User: The target is a K Homology domain-containing protein from Candidatus Aenigmatarchaeota archaeon.

Target sequence: MFDYVLIPEEKLKILKSNKKICEELEDLCSCKFHFSDVVEIDCDDPLRTLRIKEVLKAFGRGFEIDDCLNLLDESYSLEIIEVPEFSGKSRNRQIELKGRVIGKEGKSKNLIEKYAEVKLAIYGKTISIIGKWDRVRIAREAVEMLLSGRLHGSVYRFLESQTR

Starting minibinder: HMTEEEREAMFVEPMVETVFDQVMPLKTVAERKAKLREIAKLNQQDLKEIVKFAKKQGDAPEDTKELFKLVKEVIEEVEKETGQ

Computed backbone of the complex, before any changes:
Amino acid sequence: MFDYVLIPEEKLKILKSNKKICEELEDLCSCKFHFSDVVEIDCDDPLRTLRIKEVLKAFGRGFEIDDCLNLLDESYSLEIIEVPEFSGKSRNRQIELKGRVIGKEGKSKNLIEKYAEVKLAIYGKTISIIGKWDRVRIAREAVEMLLSGRLHGSVYRFLESQTR
Amino acid sequence: HMTEEEREAMFVEPMVETVFDQVMPLKTVAERKAKLREIAKLNQQDLKEIVKFAKKQGDAPEDTKELFKLVKEVIEEVEKETGQ
């Protein structure tokens, strides 16, 4: 089955220059990759095609490749939050909202990752989440609370209420 | 499990930093209080926790002390307006 994924050019260059990563992905998925201005994918299995597209999307959203590989497991999901949906077009507002989610020295990001058991990536105009489906739902709500103006005490009390 | 003091310090410090960064770059007291009232619409409990935390702080920088004063004033004003 032939398909393709568009990812940011800087991320594409990393894949082009690191044949070892590409060979590992091809082996794991029984796929072949060809790199042009997109990532071209040729897999034997349509279900594997869908999963490898999610892996590559996540890589394009700023995740380390090892975190992306979790998306080969169907219990994991990727959620992508568009920051402009909360900030509007203002670049200063986008930077402010991303900063709330990251926190000083990454502390807010790390606490959300720890409490919800997810990985977060902040890249370009997106905040993205990888984790098991129920954990990703919780983390998405926590991130959206911050983007909507809730402070960290309220968000962390929410996260604690969801950990049983 | 964490003590109440440990939980407050762990969650309140990021809140203080976030509120400081939104409020204290504004130039006038009126602008700062208007921003704090906006924040209070969703965050009255968390701002009250900041005031509680501030009472335990003896040697904060002057601009942090000003923030704490303004937060306390806004919370008191909002409570009078809502009967809370």

Every structure here, and every gain, loss or lack of effect, is a computed estimate rather than a measurement.

The first step changes the binder from P to E at position 14, M to F at position 15 and Q to E at position 45. What happens?

Advisor: Predicted binding is weaker, so the starting design remains the incumbent. Its P14 and M15, in helix 1, lie against target H152, with M15 also touching L151 and G153, while Q45 in helix 2 meets target R157. The variant has no reliable pose, and no single change can be blamed.

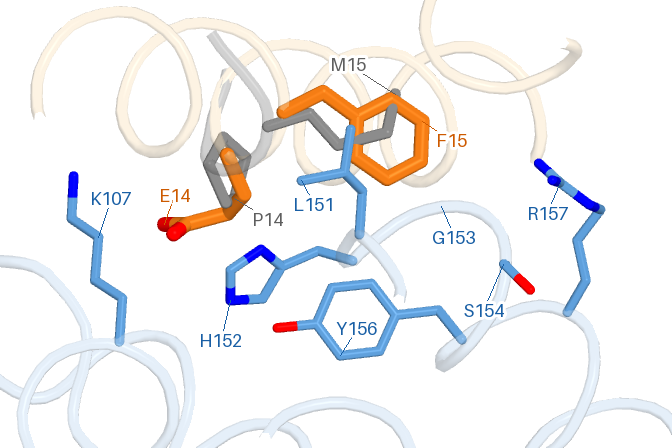
M to F at position 15 and P to E at position 14 are overlaid on the earlier pose near target L151, H152 and G153, with old side chains gray, new ones orange and target residues blue. In every panel, a dashed line is a polar contact in that particular model; the description keeps to bonds found in a majority of the models.

User: What about E to P at position 49?

Advisor: Predicted binding is much weaker. Binder E49 forms a salt bridge with target R157. Proline removes that charge and probably distorts helix 2, though the variant's placement is too uncertain to confirm this.

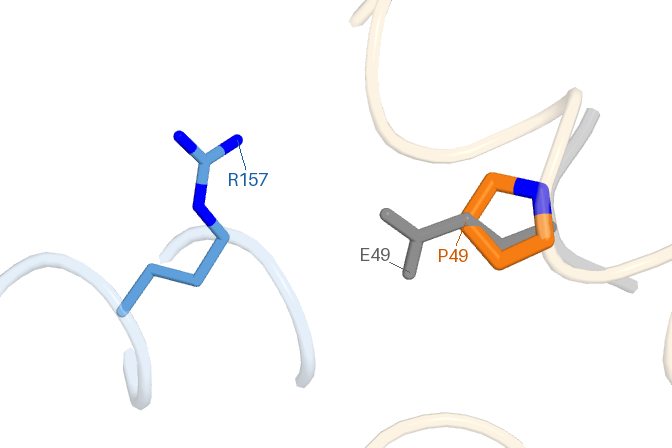
E to P at position 49 is shown beside target R157.

User: And P to E at position 14, L to I at position 42 and Q to E at position 57?

Advisor: Predicted binding is stronger, and all three enter the incumbent. Binder E14 keeps proline's contact with target H152, adds G153 and Y156, and forms a salt bridge with K107. In helix 2, I42 still touches target G149 and R150 and adds S148, but loses a backbone hydrogen bond to R150. Loop position 57 makes no lasting contact either way.

Nearby contacts shift too: binder E8 now pairs with target R157, while binder D46 leaves G153. The new charge pairs plausibly help, but no change is tested alone.

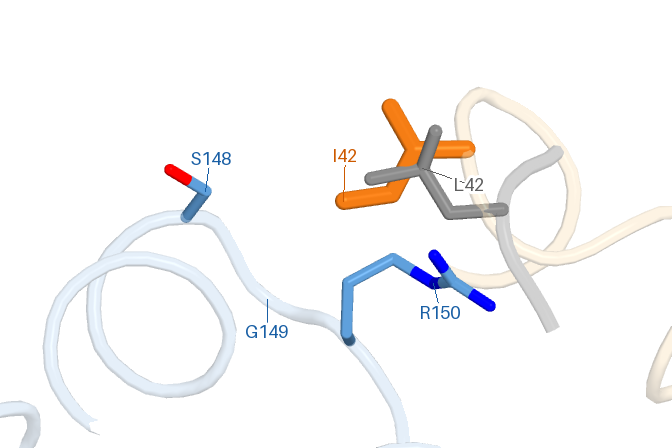
L to I at position 42 appears with target S148, G149 and R150.

User: What does E to R at position 17 do?

Advisor: Predicted binding is about the same, and the incumbent keeps E17. This helix 1 glutamate pairs with target K104, whereas arginine finds no steady partner. That salt bridge seems to contribute little.

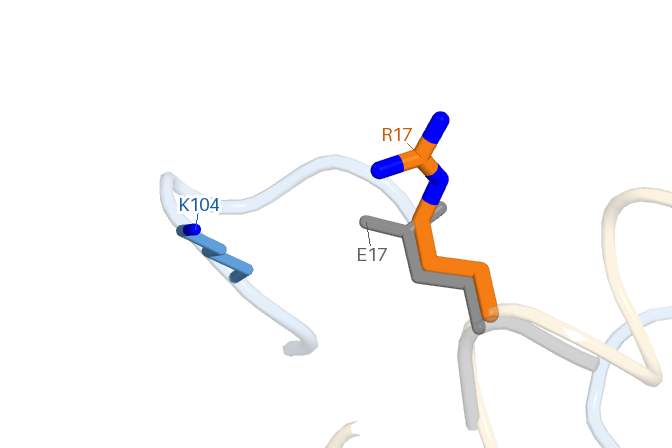
E to R at position 17 is drawn near target K104.

User: And E to R at position 8?

Advisor: This makes predicted binding far weaker. The salt bridge from E8, in binder helix 1, to target R157 disappears, and arginine makes no stable contact in its place. A positive side chain is probably unwelcome so near R157.

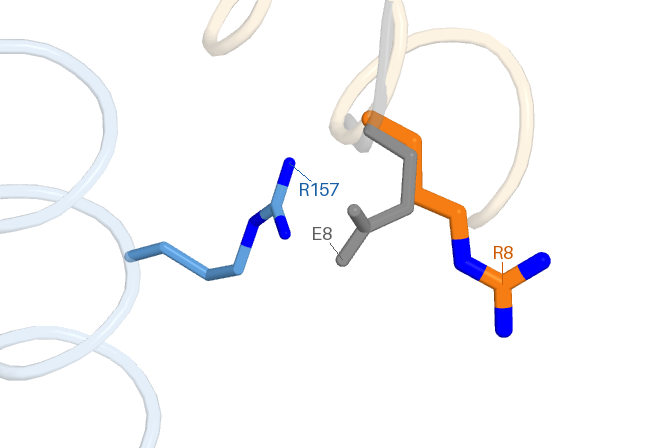
E to R at position 8 is shown with target R157.

User: How does F to N at position 11 fare?

Advisor: Predicted binding weakens sharply. In helix 1, binder F11 rests against target Y156, R157 and E160. The variant cannot be placed with confidence, but small, polar asparagine presumably cannot replace the ring's broad packing surface.

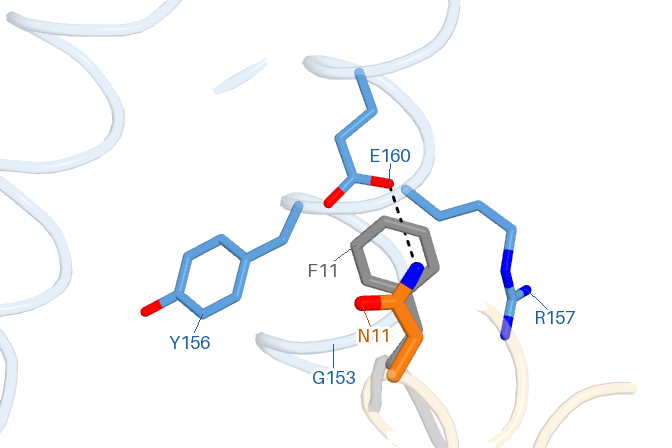
F to N at position 11 appears among target G153, Y156, R157 and E160.

User: What about R to Y at position 7, F to D at position 11 and N to D at position 43?

Advisor: Together they give much weaker predicted binding. In the incumbent, R7 in helix 1 pairs with target E160, F11 supplies its ring, and N43 in helix 2 hydrogen-bonds to target R150 and the backbone of G149 and L151. The changes remove a positive charge, that ring and a hydrogen-bond donor. No dependable pose emerges, and their effects cannot be separated.

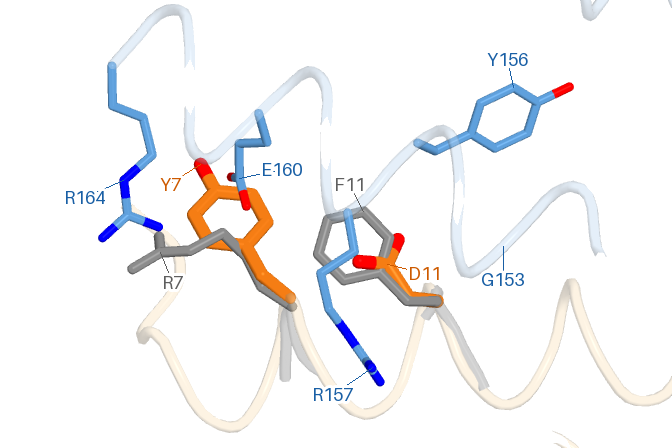
F to D at position 11 and R to Y at position 7 are overlaid on the earlier pose near target Y156, R157, E160 and R164.

User: What comes of M to N at position 15?

Advisor: Predicted binding strengthens, and N15 joins the incumbent. Methionine simply lies against target L151, G153 and S154. Asparagine still touches L151 and G153, but also hydrogen-bonds to the backbone of G153 and S154 and to the S154 side chain. Backbone groups at the start of a helix often lack partners, and the amide seems to have the reach and geometry to satisfy them here.

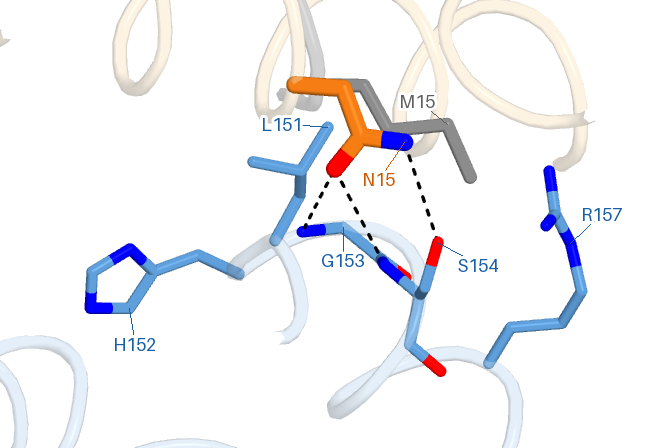
M to N at position 15 is shown against target L151, G153 and S154.

User: And D to N at position 46?

Advisor: Predicted binding is far weaker. From helix 2, binder D46 forms salt bridges with target R150 and R157 and a hydrogen bond with S154. Asparagine only grazes the target, and binder N15 and N43 lose their bonds to the S154 and R150 side chains. Since the size hardly changes, charge probably matters.

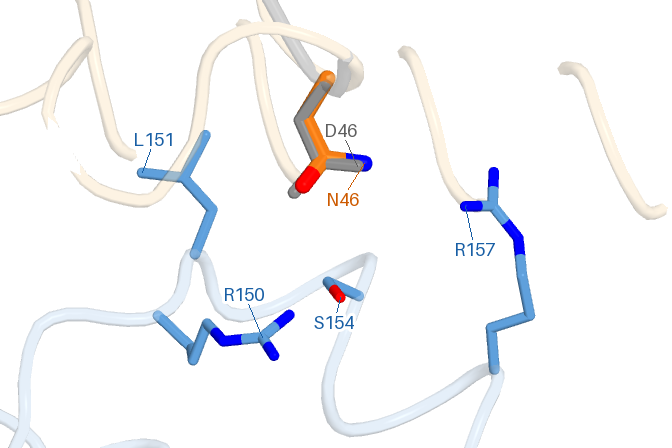
D to N at position 46 appears with target R150, S154 and R157.

User: How about N to S at position 15?

Advisor: The result is much weaker predicted binding. Serine touches target L151 but loses asparagine's hydrogen bonds to G153 and S154, probably because it is too short. New contacts from binder T18 and D46 do not compensate.

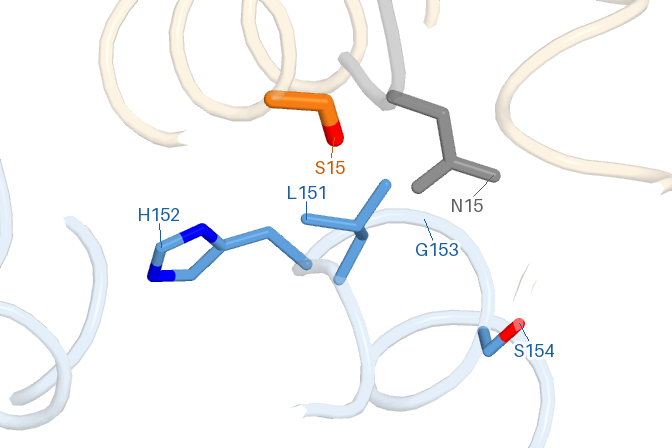
N to S at position 15 is drawn beside target L151, G153 and S154.

User: And N to H at position 15?

Advisor: Again, predicted binding is far weaker. Histidine lies against target L151, G153 and S154 without making asparagine's hydrogen bonds. Reaching the site is apparently insufficient unless the polar groups line up.

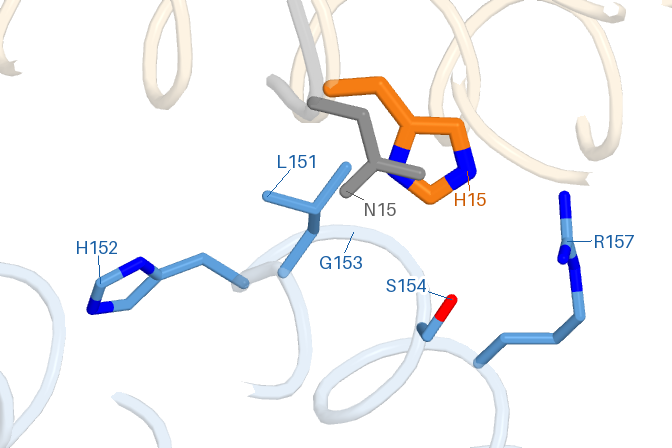
N to H at position 15 is shown near target L151, G153 and S154.

User: What about N to Y at position 15?

Advisor: Predicted binding is much weaker, so N15 stays. Tyrosine may be too bulky for the spot where asparagine meets target G153 and S154, although there is no trustworthy pose to show it.

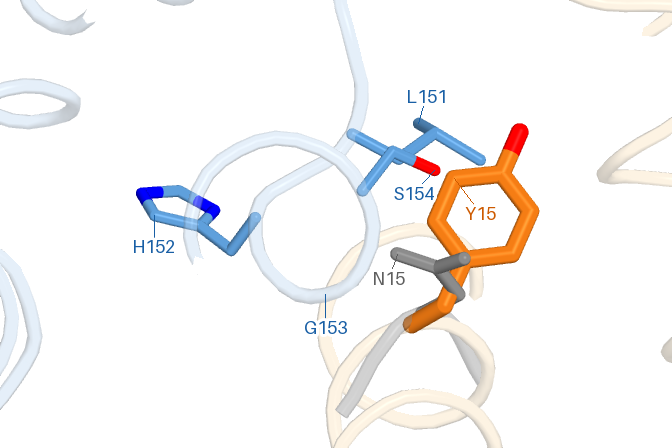
N to Y at position 15 is overlaid on the earlier pose beside target L151, G153 and S154.

User: Suppose a step combines F to N at position 11, Q to M at position 22 and E to L at position 49?

Advisor: Predicted binding weakens greatly. Binder N11 touches target G153 and R157 but lacks the ring's contacts with Y156 and E160. Q22, in binder helix 1, only brushes target R100, and methionine finds no steady partner. Leucine forfeits E49's salt bridge to target R157, and binder E8 loses its own. The position 11 change is already damaging alone in an earlier incumbent, so the others' share is unclear.

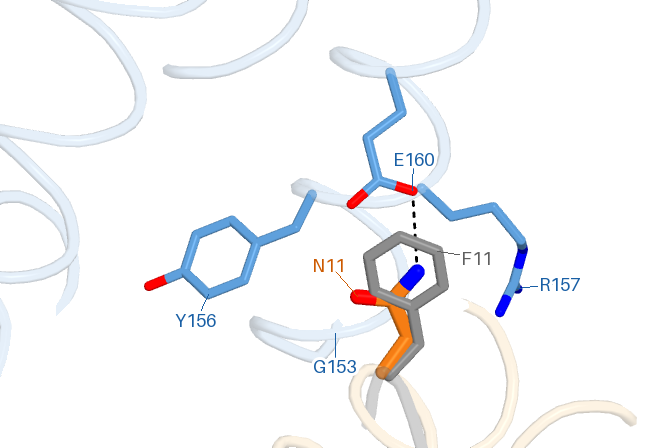
F to N at position 11 is drawn with target G153, Y156, R157 and E160.

User: And F to D at position 11 alone?

Advisor: Predicted binding is far weaker. Aspartate gains a salt bridge with target R157, but loses the ring's contact with Y156 and sits near negatively charged E160. Binder E8 and E49 also lose their pairing with R157. The new bridge appears to cost more than it brings.

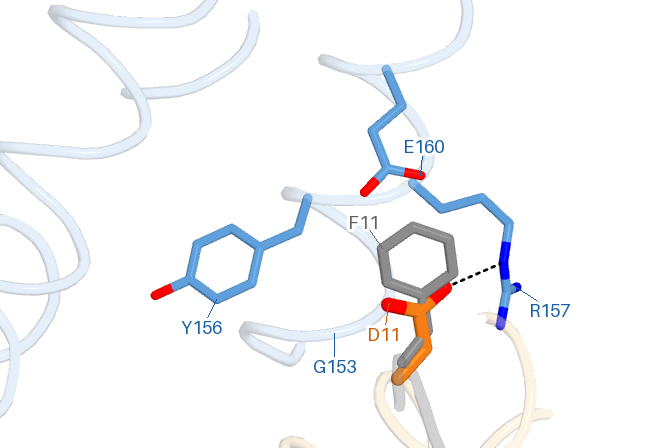
F to D at position 11 appears beside target Y156, R157 and E160.

User: What does D to T at position 46 do?

Advisor: It gives weaker predicted binding. Threonine keeps a hydrogen bond to target S154 and touches L151, but gives up the salt bridges to R150 and R157. The retained bond may explain why it costs less than asparagine does here.

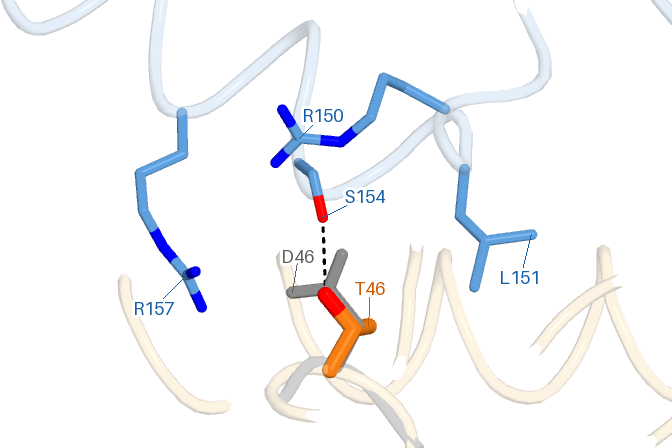
D to T at position 46 is shown among target R150, L151, S154 and R157.

User: How does L to G at position 47 fare?

Advisor: Predicted binding is weaker. Binder L47 only skims target L151 and glycine has no steady contact, so the contacts explain little. Glycine may destabilize helix 2 or loosen the binder's own packing.

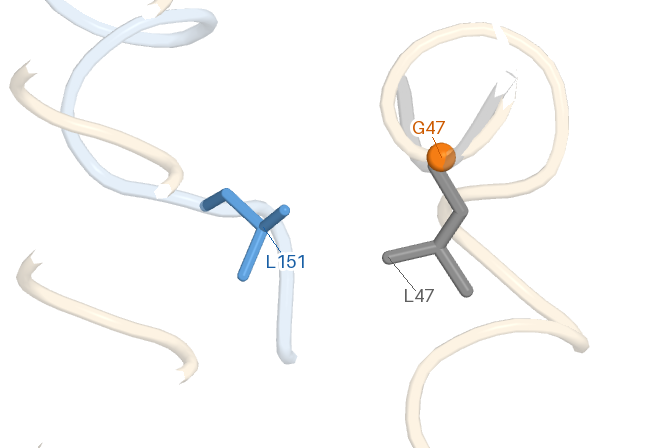
L to G at position 47 is drawn near target L151.

User: What about T to D at position 18?

Advisor: Predicted binding is stronger, and the incumbent takes D18. In helix 1, threonine hydrogen-bonds to target H152. Aspartate keeps that interaction, adds a bond to the H152 backbone, nestles against L151 and H152, and forms a salt bridge with R100. Its carboxylate seems well suited to a spot offering both hydrogen-bond donors and positive charge.

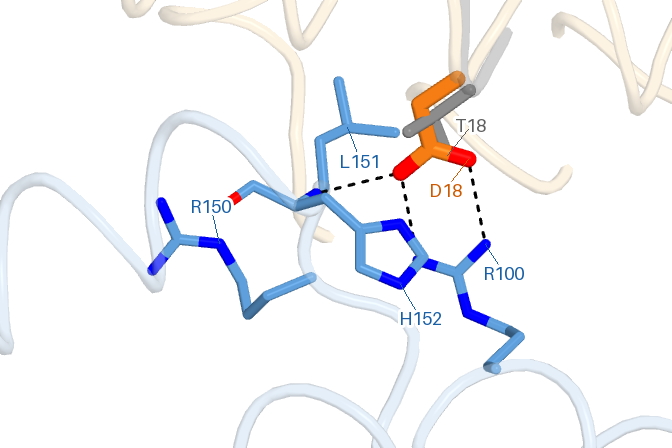
T to D at position 18 appears with target R100, L151 and H152.

User: And F to I at position 11, N to E at position 43 and E to A at position 49?

Advisor: Predicted binding is much weaker, and the incumbent stands. Isoleucine misses target Y156 and E160, and alanine cannot pair with R157. Binder E43 gains a salt bridge to target R150 and a hydrogen bond to S154, but loses the bond to the G149 backbone. Meanwhile binder N15 loses its bonds to S154, and D46 its bridge to R150. Glutamate may compete with its neighbours, but this step does not isolate it.

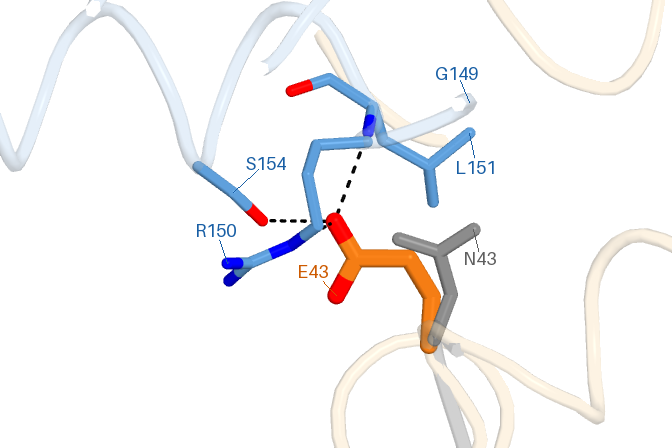
N to E at position 43 is shown with target G149, R150, L151 and S154.

User: Which design comes out best, and what does this target want?

Advisor: The best design carries E14, N15, D18, I42 and E57. Its predicted binding is far stronger than the starting design's, and its interface is modelled with confidence.

Final sequence: HMTEEEREAMFVEENVEDVFDQVMPLKTVAERKAKLREIAKINQQDLKEIVKFAKKEGDAPEDTKELFKLVKEVIEEVEKETGQ

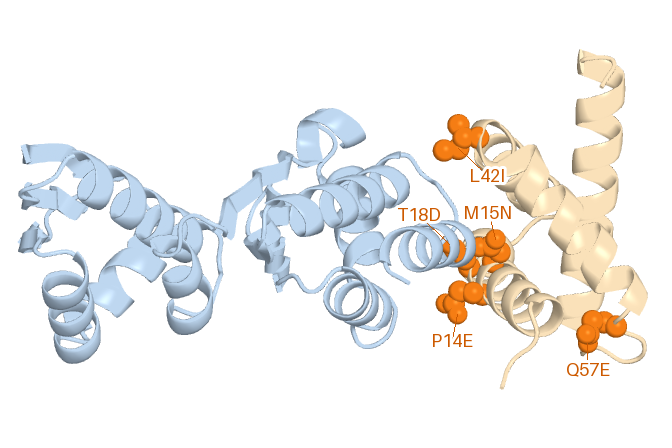
The whole final complex shows the target in pale blue and the binder in pale orange, with side chains that differ from the start as orange spheres.

The predictions favor short polar side chains that hydrogen-bond to the target backbone between G149 and S154: asparagine at binder positions 15 and 43, and aspartate at 18. They also favor phenylalanine at binder position 11, spanning target G153, Y156, R157 and E160.

Around these, acidic binder residues meet basic target ones: D46 with R150 and R157, E8 and E49 with R157, D18 with R100, and E14 with K107. Support for E14 and N43 comes only from combined changes and their contacts, while position 17 tolerates a charge reversal.

The predictions argue against neutralizing binder D46, reversing E8's charge, putting small polar residues at 11, replacing N15 with serine or a ring, and placing glycine at 47 or proline at 49 in helix 2.